A largely helical surface that mixes leucines and aromatic rings with polar and charged side chains poses a chemical problem: a binder has to cover the greasy patches without leaving the polar groups buried and unpaired. Here that surface belongs to an integron gene cassette protein from Pseudomonadota, and the binder is an antibody Fv. Every structure and binding effect below is computed, not measured.

Target sequence: MPITPDQNQILAFAVYELRLLLAGHLGSNSQGDPSVRTAAHLAYALHNQALAVLEGKSFDPVQAVEAIAGVDKRFGENFLQQLSEAVNRAV

Starting design: VH: EVQLVESGGGVVQPGGSLRLSCVASGFTSDDYFTNWVRQAPGKGLEWVAFVQDFADQKYYAESVRGRFTISRDDSKNTVFLQMDSLRPEDTAIYYCAKVYPFFPGPDNEDAGTHWGQGTLVTVSS VL: QSALTQPASVSGSPGQSITISCTGTSSGNIFLFEVSWYRQHPGEAPKAIIFDANKRPSGISNRFSGSKFGNTASLTISGLQAEDEADYYCAAPGAYEGMLFGGGTKVTVL

Predicted structure:
Amino acid sequence: MPITPDQNQILAFAVYELRLLLAGHLGSNSQGDPSVRTAAHLAYALHNQALAVLEGKSFDPVQAVEAIAGVDKRFGENFLQQLSEAVNRAV
Amino acid sequence: EVQLVESGGGVVQPGGSLRLSCVASGFTSDDYFTNWVRQAPGKGLEWVAFVQDFADQKYYAESVRGRFTISRDDSKNTVFLQMDSLRPEDTAIYYCAKVYPFFPGPDNEDAGTHWGQGTLVTVSS
Amino acid sequence: QSALTQPASVSGSPGQSITISCTGTSSGNIFLFEVSWYRQHPGEAPKAIIFDANKRPSGISNRFSGSKFGNTASLTISGLQAEDEADYYCAAPGAYEGMLFGGGTKVTVL
Repeated sequence: MPITPDQNQILAFAVYELRLLLAGHLGSNSQGDPSVRTAAHLAYALHNQALAVLEGKSFDPVQAVEAIAGVDKRFGENFLQQLSEAVNRAV
Repeated sequence: EVQLVESGGGVVQPGGSLRLSCVASGFTSDDYFTNWVRQAPGKGLEWVAFVQDFADQKYYAESVRGRFTISRDDSKNTVFLQMDSLRPEDTAIYYCAKVYPFFPGPDNEDAGTHWGQGTLVTVSS
Repeated sequence: QSALTQPASVSGSPGQSITISCTGTSSGNIFLFEVSWYRQHPGEAPKAIIFDANKRPSGISNRFSGSKFGNTASLTISGLQAEDEADYYCAAPGAYEGMLFGGGTKVTVL
């Protein structure tokens, strides 16, 4: 009988698989579409935390935030600010 | 042609320190994981540490946590392994291995894992 | 203890096919999503022969193939040749480990 995964397992699996799918479409040396490359790096930055959830280990939010910060710095993005805004919707 | 060259190995007494270097050339991307992997004489491969080159996230094997430190110098395409408080059981050939996490297109030669030749560390008791 | 289990040795005659298994242990709770295989001839550095379960790096013969099913990955060497005699390692990433290696398999060509 299949086990129904919880919300965190579903989301972690999606991040993990998205990384693999995106990786399949990148060339090395900046040959891929810049937006696809940024998306792949964001998914990859969270890869270890997704594996932790799938392995039944503790999610480490500090490392996750630091990984996202690395993507922001590398690609000139503001994903952390976007995360903060999404979490803090109160006026 | 991509190349990885390790250096900094040698003979040291227990409790000593060594700093290994892994110099990369021919790589045209910084999207790699850089791993240190060691192999004791007559034994199998044992992962030691890695860094995500683009995100500077670092992880260590339990056997070396607190004694070894991985770091990068992006200006020199070099990854380091600082090994402190060395023990006889750290005696091994130390390899660096770069893993490209993205699958290149059909004309790309970056696919898979690239290994250096290794550098020997001997911790004499 | 290795998180991945391989047989200690496998042998075959020239021209035959052999298969090396790599099984995740329940105590390791390892998923084989991205298993890789490495060949090591005596005195040499390891060389990647399979990544992402079934993909070959440039320059690797199509005599090498990889597969996975459930918690077991397999490396198959067809048309066995003398130069295939070497040690073979499987590896997979863990949440906080870059490469968790199996114990290695010595391949002997009879």

Numbering runs sequentially along each chain rather than following an antibody scheme. Binder residues are marked VH or VL, and unmarked residues belong to the target. Each variant is built on, and compared with, the best design so far.

Q: VH F54 rests against H41 and Y44, while VL D52 has no lasting contact. What do F to Y at VH position 54 and D to Y at VL position 52 do to affinity?

A: Together they have no discernible predicted effect, and neither is kept. VH Y54 lies against H41 and R74, VL Y52 grazes R19 and A23, and VH Q52 loses its hydrogen bond to N48. Gains and losses may cancel.

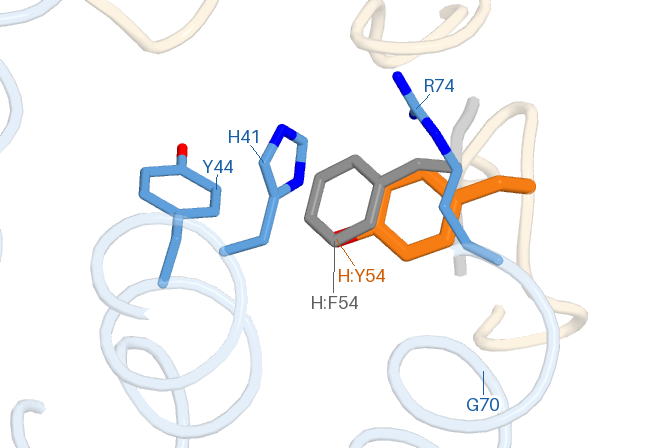
F to Y at VH position 54 near H41, Y44 and R74, with the old side chain gray, the new one orange and target residues blue. These views use one predicted model apiece and draw its polar contacts as dashes; some don't hold up in repeat predictions, and the text doesn't count them.

Q: VH D110 brushes S28 and N29. VL A95 touches L51 and A52, and its backbone hydrogen-bonds to N48 and E55. Are D to E at VH position 110 and A to G at VL position 95 positive, negative or null?

A: Positive, by prediction, and both carry forward. VH E110 makes no lasting contact, while VL G95 gives up the packing but keeps the backbone bonds. Glycine may let the loop settle more comfortably, though the credit cannot be divided.

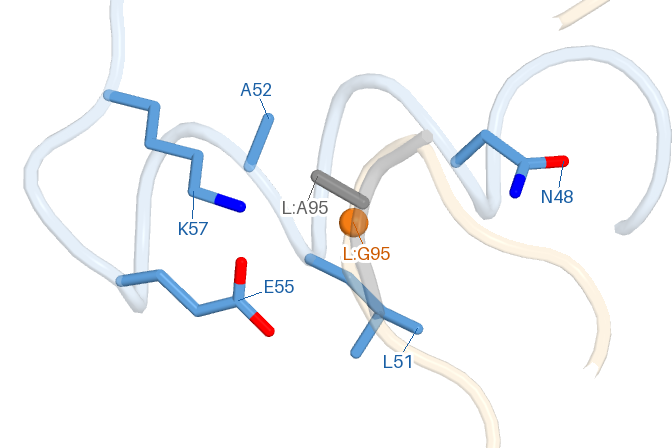
A to G at VL position 95, beside N48, L51, A52 and E55.

Q: VH F103 covers L20, A23 and G24 and bonds backbone to backbone with A23. VL G94 skims N48, L51 and E55. Should I worry about F to Y at VH position 103 with G to A at VL position 94?

A: Yes, binding is predicted to worsen greatly, and both are dropped. No reliable bound structure emerges. A hydroxyl on a nonpolar patch or a methyl in a tight loop could be responsible.

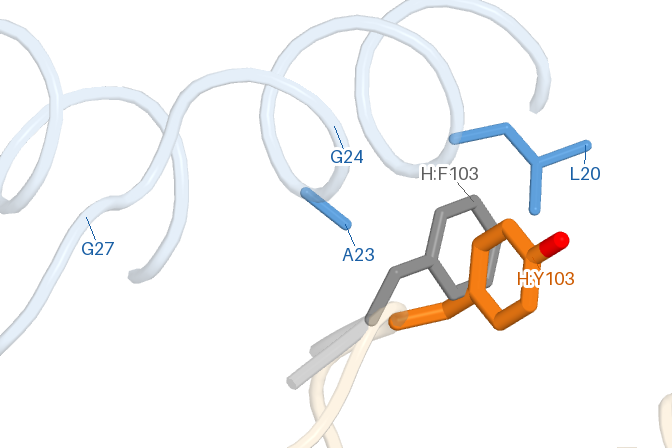
F to Y at VH position 103, with L20, A23, G24 and G27.

Q: VH P101 sits against Y44. Does P to I at position 101 compromise recognition of the target?

A: No, predicted recognition improves, and the mutation stays. VH I101 still touches Y44 and adds a backbone hydrogen bond to it. Replacing proline frees a backbone NH and relaxes the loop's geometry, which may help it fit the ring.

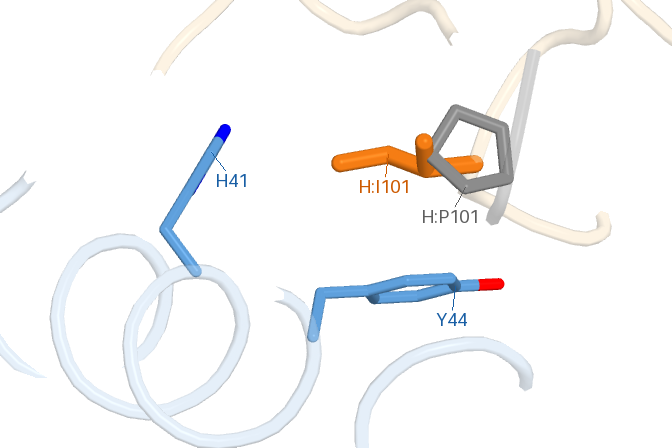
P to I at VH position 101, next to H41 and Y44.

Q: VH Y59 lies across N48 and Q63. Does Y to K at position 59 reduce affinity?

A: Yes, predicted affinity falls sharply, so tyrosine remains. The variant cannot be placed on the target with confidence. A flexible, charged lysine is probably a poor substitute for a flat ring against these neutral amides.

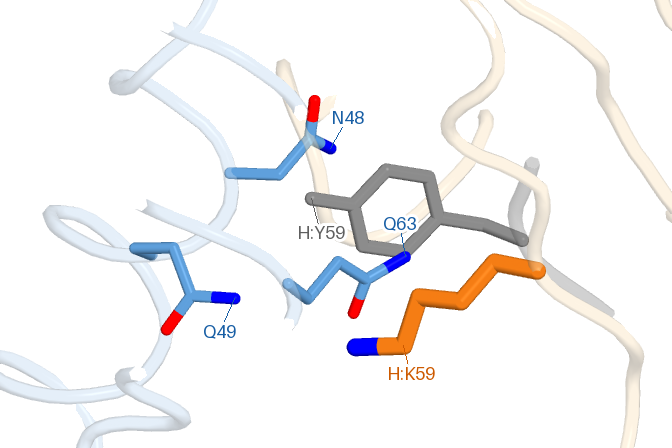
Y to K at VH position 59, overlaid on the earlier design's pose with N48, Q49 and Q63.

Q: VH F33 contacts Y44 and H47. What effect does F to D at position 33 have on affinity?

A: Predicted affinity increases, and this becomes the best design so far. VH D33 both touches Y44 and hydrogen-bonds to it. VH Q52 now also rests on Y44 and VH A55 reaches G70, although the backbone bond from VH I101 disappears. A short carboxylate plausibly suits the tyrosine's hydroxyl while making room for neighbours.

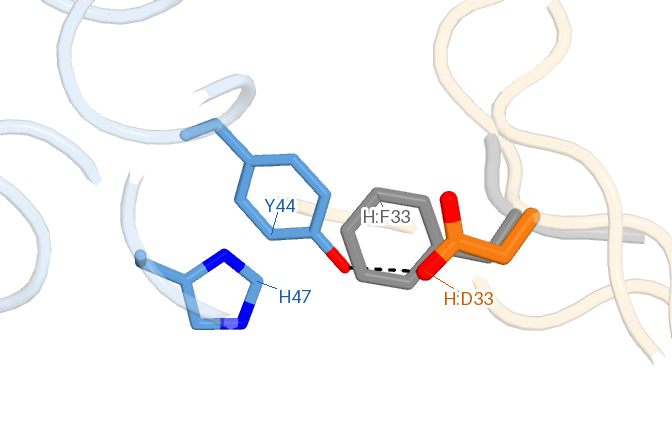
F to D at VH position 33, beside Y44 and H47.

Q: VL G95 now hydrogen-bonds to N48 through its backbone. How does G to F at position 95 rate for affinity?

A: Strongly negative in the prediction, so glycine stays. VL F95 meets L51 and E55, but its backbone bond is gone. VL E34 loses its hold on Y16 and L20, and VH Q52 its bond to the Y44 backbone. The ring seems to gain local packing by shifting the wider interface.

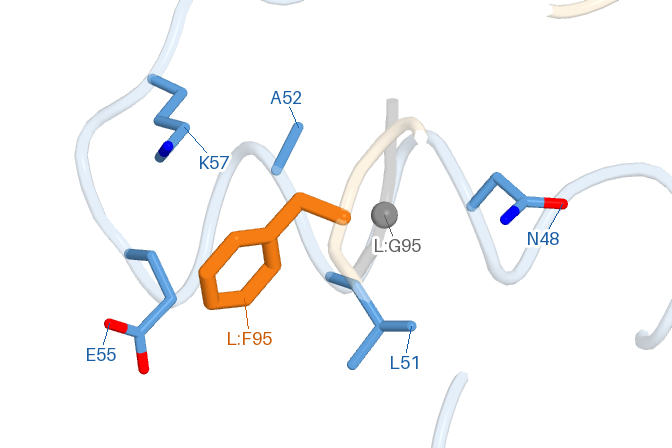
G to F at VL position 95, among N48, L51, A52, E55 and K57.

Q: VH F54 nestles among H41, Y44, A45 and R74. Is F to R at position 54 anything to worry about?

A: Yes, modelled binding is far worse, and the variant is set aside. It has no trustworthy bound arrangement. Arginine would bring positive charge close to R74 and remove the aromatic ring that both phenylalanine and the earlier tyrosine supply.

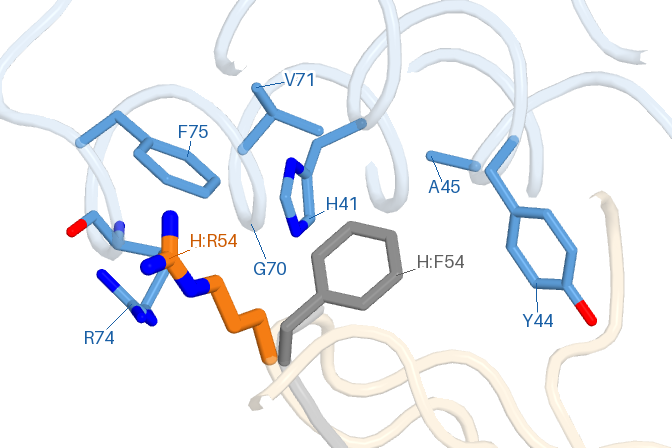
F to R at VH position 54, overlaid on the earlier design's pose with H41, Y44, A45 and R74.

Q: VH Q52 leans on Y44 and hydrogen-bonds to its backbone and to N48. Is recognition compromised by Q to T at position 52?

A: Yes, severely, according to the prediction, so glutamine is retained. VH T52 only grazes N48. VH Q57 lets go of E66, and a new salt bridge from VL E97 to K57 does not compensate. Threonine is polar but probably too short to span the gap.

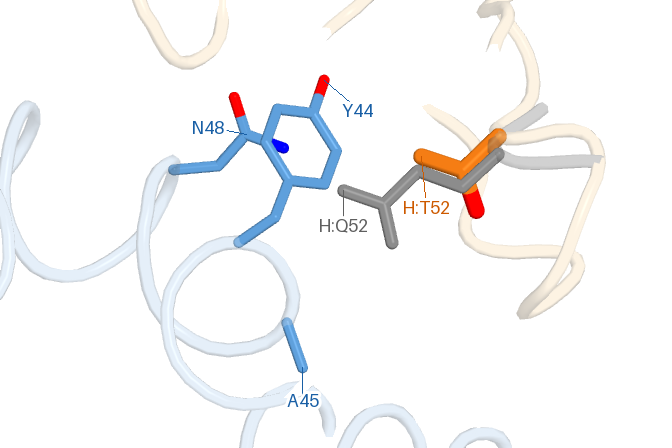
Q to T at VH position 52, facing Y44, A45 and N48.

Q: VL N29 has no stable contact with the target. Does N to S at position 29 lower affinity?

A: No, predicted affinity rises, and serine carries forward. VL S29 makes only a glancing contact with E55, too little to explain the gain.

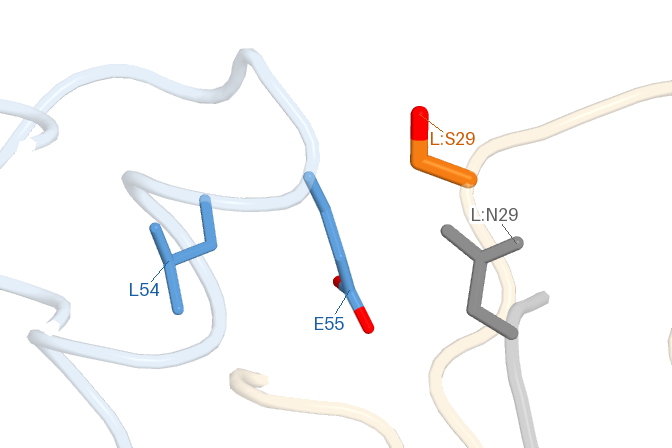
N to S at VL position 29 near L54 and E55, with the old binder overlaid on the new pose.

Q: Neither VH V99 nor VH G105 consistently touches the target. How is affinity affected by V to T at position 99 with G to D at position 105?

A: No discernible change is predicted, and neither is adopted. Both new residues stay clear of the target. VH Y100 and VH N108 pick up contacts with S28, apparently to no net benefit.

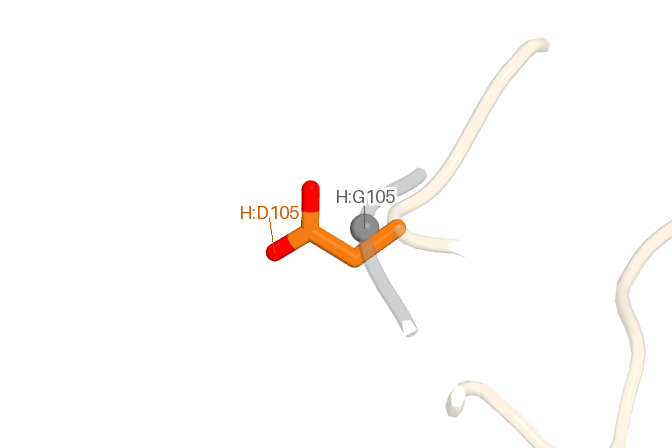
G to D at VH position 105, with no target residue close enough to draw.

Q: VL P93 lightly touches L51 and E55. Is P to Y at position 93 positive, negative or null?

A: Negative, as computed, so proline stays. VL Y93 merely brushes Y44, H47 and N48, while VL G95 loses its bond to N48, VL Y96 its bond to the S58 backbone, and VL F31 its contact with L54. Proline likely holds the loop in shape for its neighbours.

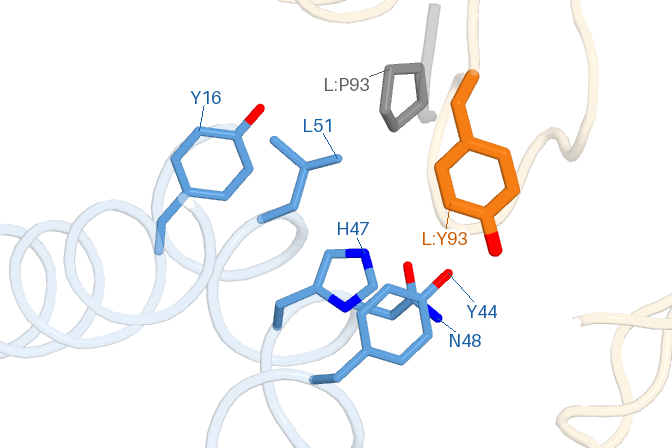
P to Y at VL position 93, near Y44, H47, N48 and L51.

Q: VH I101 rests on Y44, and the backbone of VL G95 bonds to N48. Should I be concerned about I to P at VH position 101 with G to A at VL position 95?

A: Yes, predicted binding is much worse, and both reversions are discarded. VH P101 still touches Y44 and bonds to R19 through its backbone, and VL A95 regains L51, A52 and E55. However, VH Q52 loses its bond to the Y44 backbone and VH A55 leaves G70. The result agrees with the earlier gains without showing which reversion costs more.

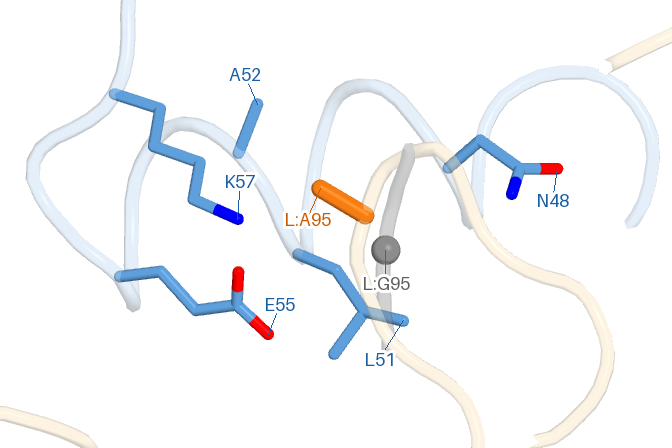
G to A at VL position 95, beside N48, L51, A52 and E55.

Q: VH F102 fits among A23, L26, A40 and H41, and VL G95 has its backbone bond to N48. Do F to D at VH position 102 and G to N at VL position 95 compromise recognition?

A: Yes, predicted recognition suffers badly, and neither is kept. No dependable complex is found. Aspartate would put a charge in a mostly nonpolar pocket, and asparagine may crowd the VL loop, so either could be the cause.

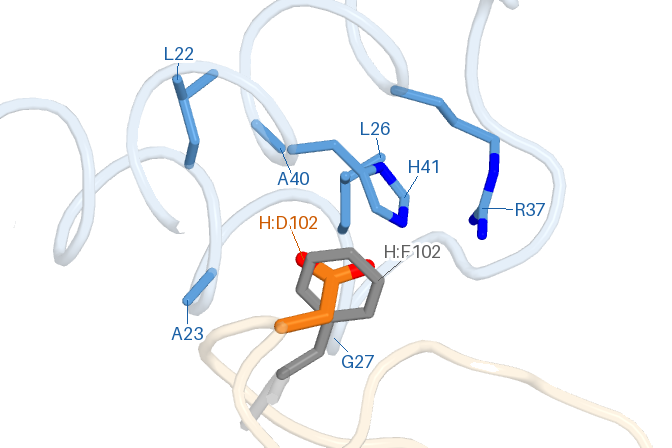
F to D at VH position 102, overlaid on the earlier design's pose with A23, L26, A40 and H41.

Q: VH V99 makes no lasting target contact. Does V to T at position 99, on its own, reduce affinity?

A: No, predicted affinity holds about steady, and valine remains. VH T99 also stays off the target, and its similar shape probably disturbs little.

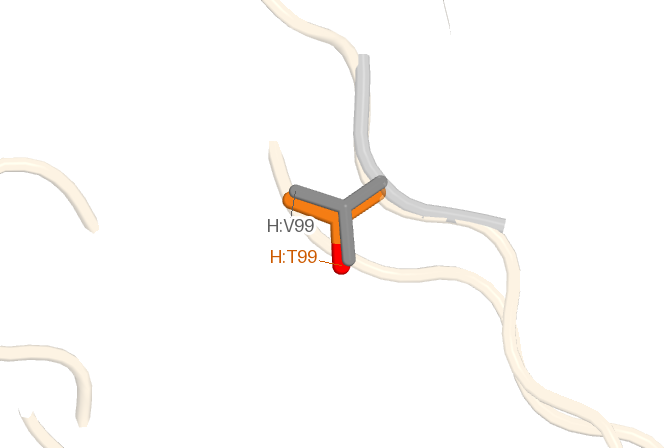
V to T at VH position 99, with no target residue near enough to show.

The best design overall combines F to D at 33, P to I at 101 and D to E at 110 in VH with N to S at 29 and A to G at 95 in VL. Its interface is modelled with confidence, and it is predicted to bind far better than the start.

Final design: VH: EVQLVESGGGVVQPGGSLRLSCVASGFTSDDYDTNWVRQAPGKGLEWVAFVQDFADQKYYAESVRGRFTISRDDSKNTVFLQMDSLRPEDTAIYYCAKVYIFFPGPDNEEAGTHWGQGTLVTVSS VL: QSALTQPASVSGSPGQSITISCTGTSSGSIFLFEVSWYRQHPGEAPKAIIFDANKRPSGISNRFSGSKFGNTASLTISGLQAEDEADYYCAAPGGYEGMLFGGGTKVTVL

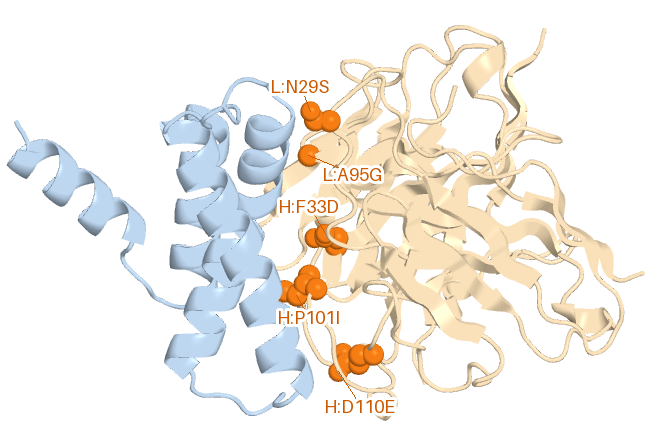
The whole final complex, with the target pale blue, the binder pale orange and side chains that differ from the start as orange spheres.

For this target, the predictions favor surrounding Y44 with mixed chemistry: a short acid at VH 33, a long amide at VH 52 that also reaches N48, an aromatic ring at VH 54 and isoleucine at VH 101. They favor tyrosine at VH 59 and, from paired mutations only, phenylalanines at VH 102 and 103 over the nonpolar patch around A23. In VL, they favor proline at 93, glycine at 95 and serine at 29. Acids at VH 30, VH 31 and VL 34 pair with R74, R37 and R19, and VL Y96 reaches the loop around S58, though none of these is tested by mutation. The changes to avoid are positive charge at VH 54 or 59, a shortened side chain at VH 52, and bulky rings at VL 93 or 95.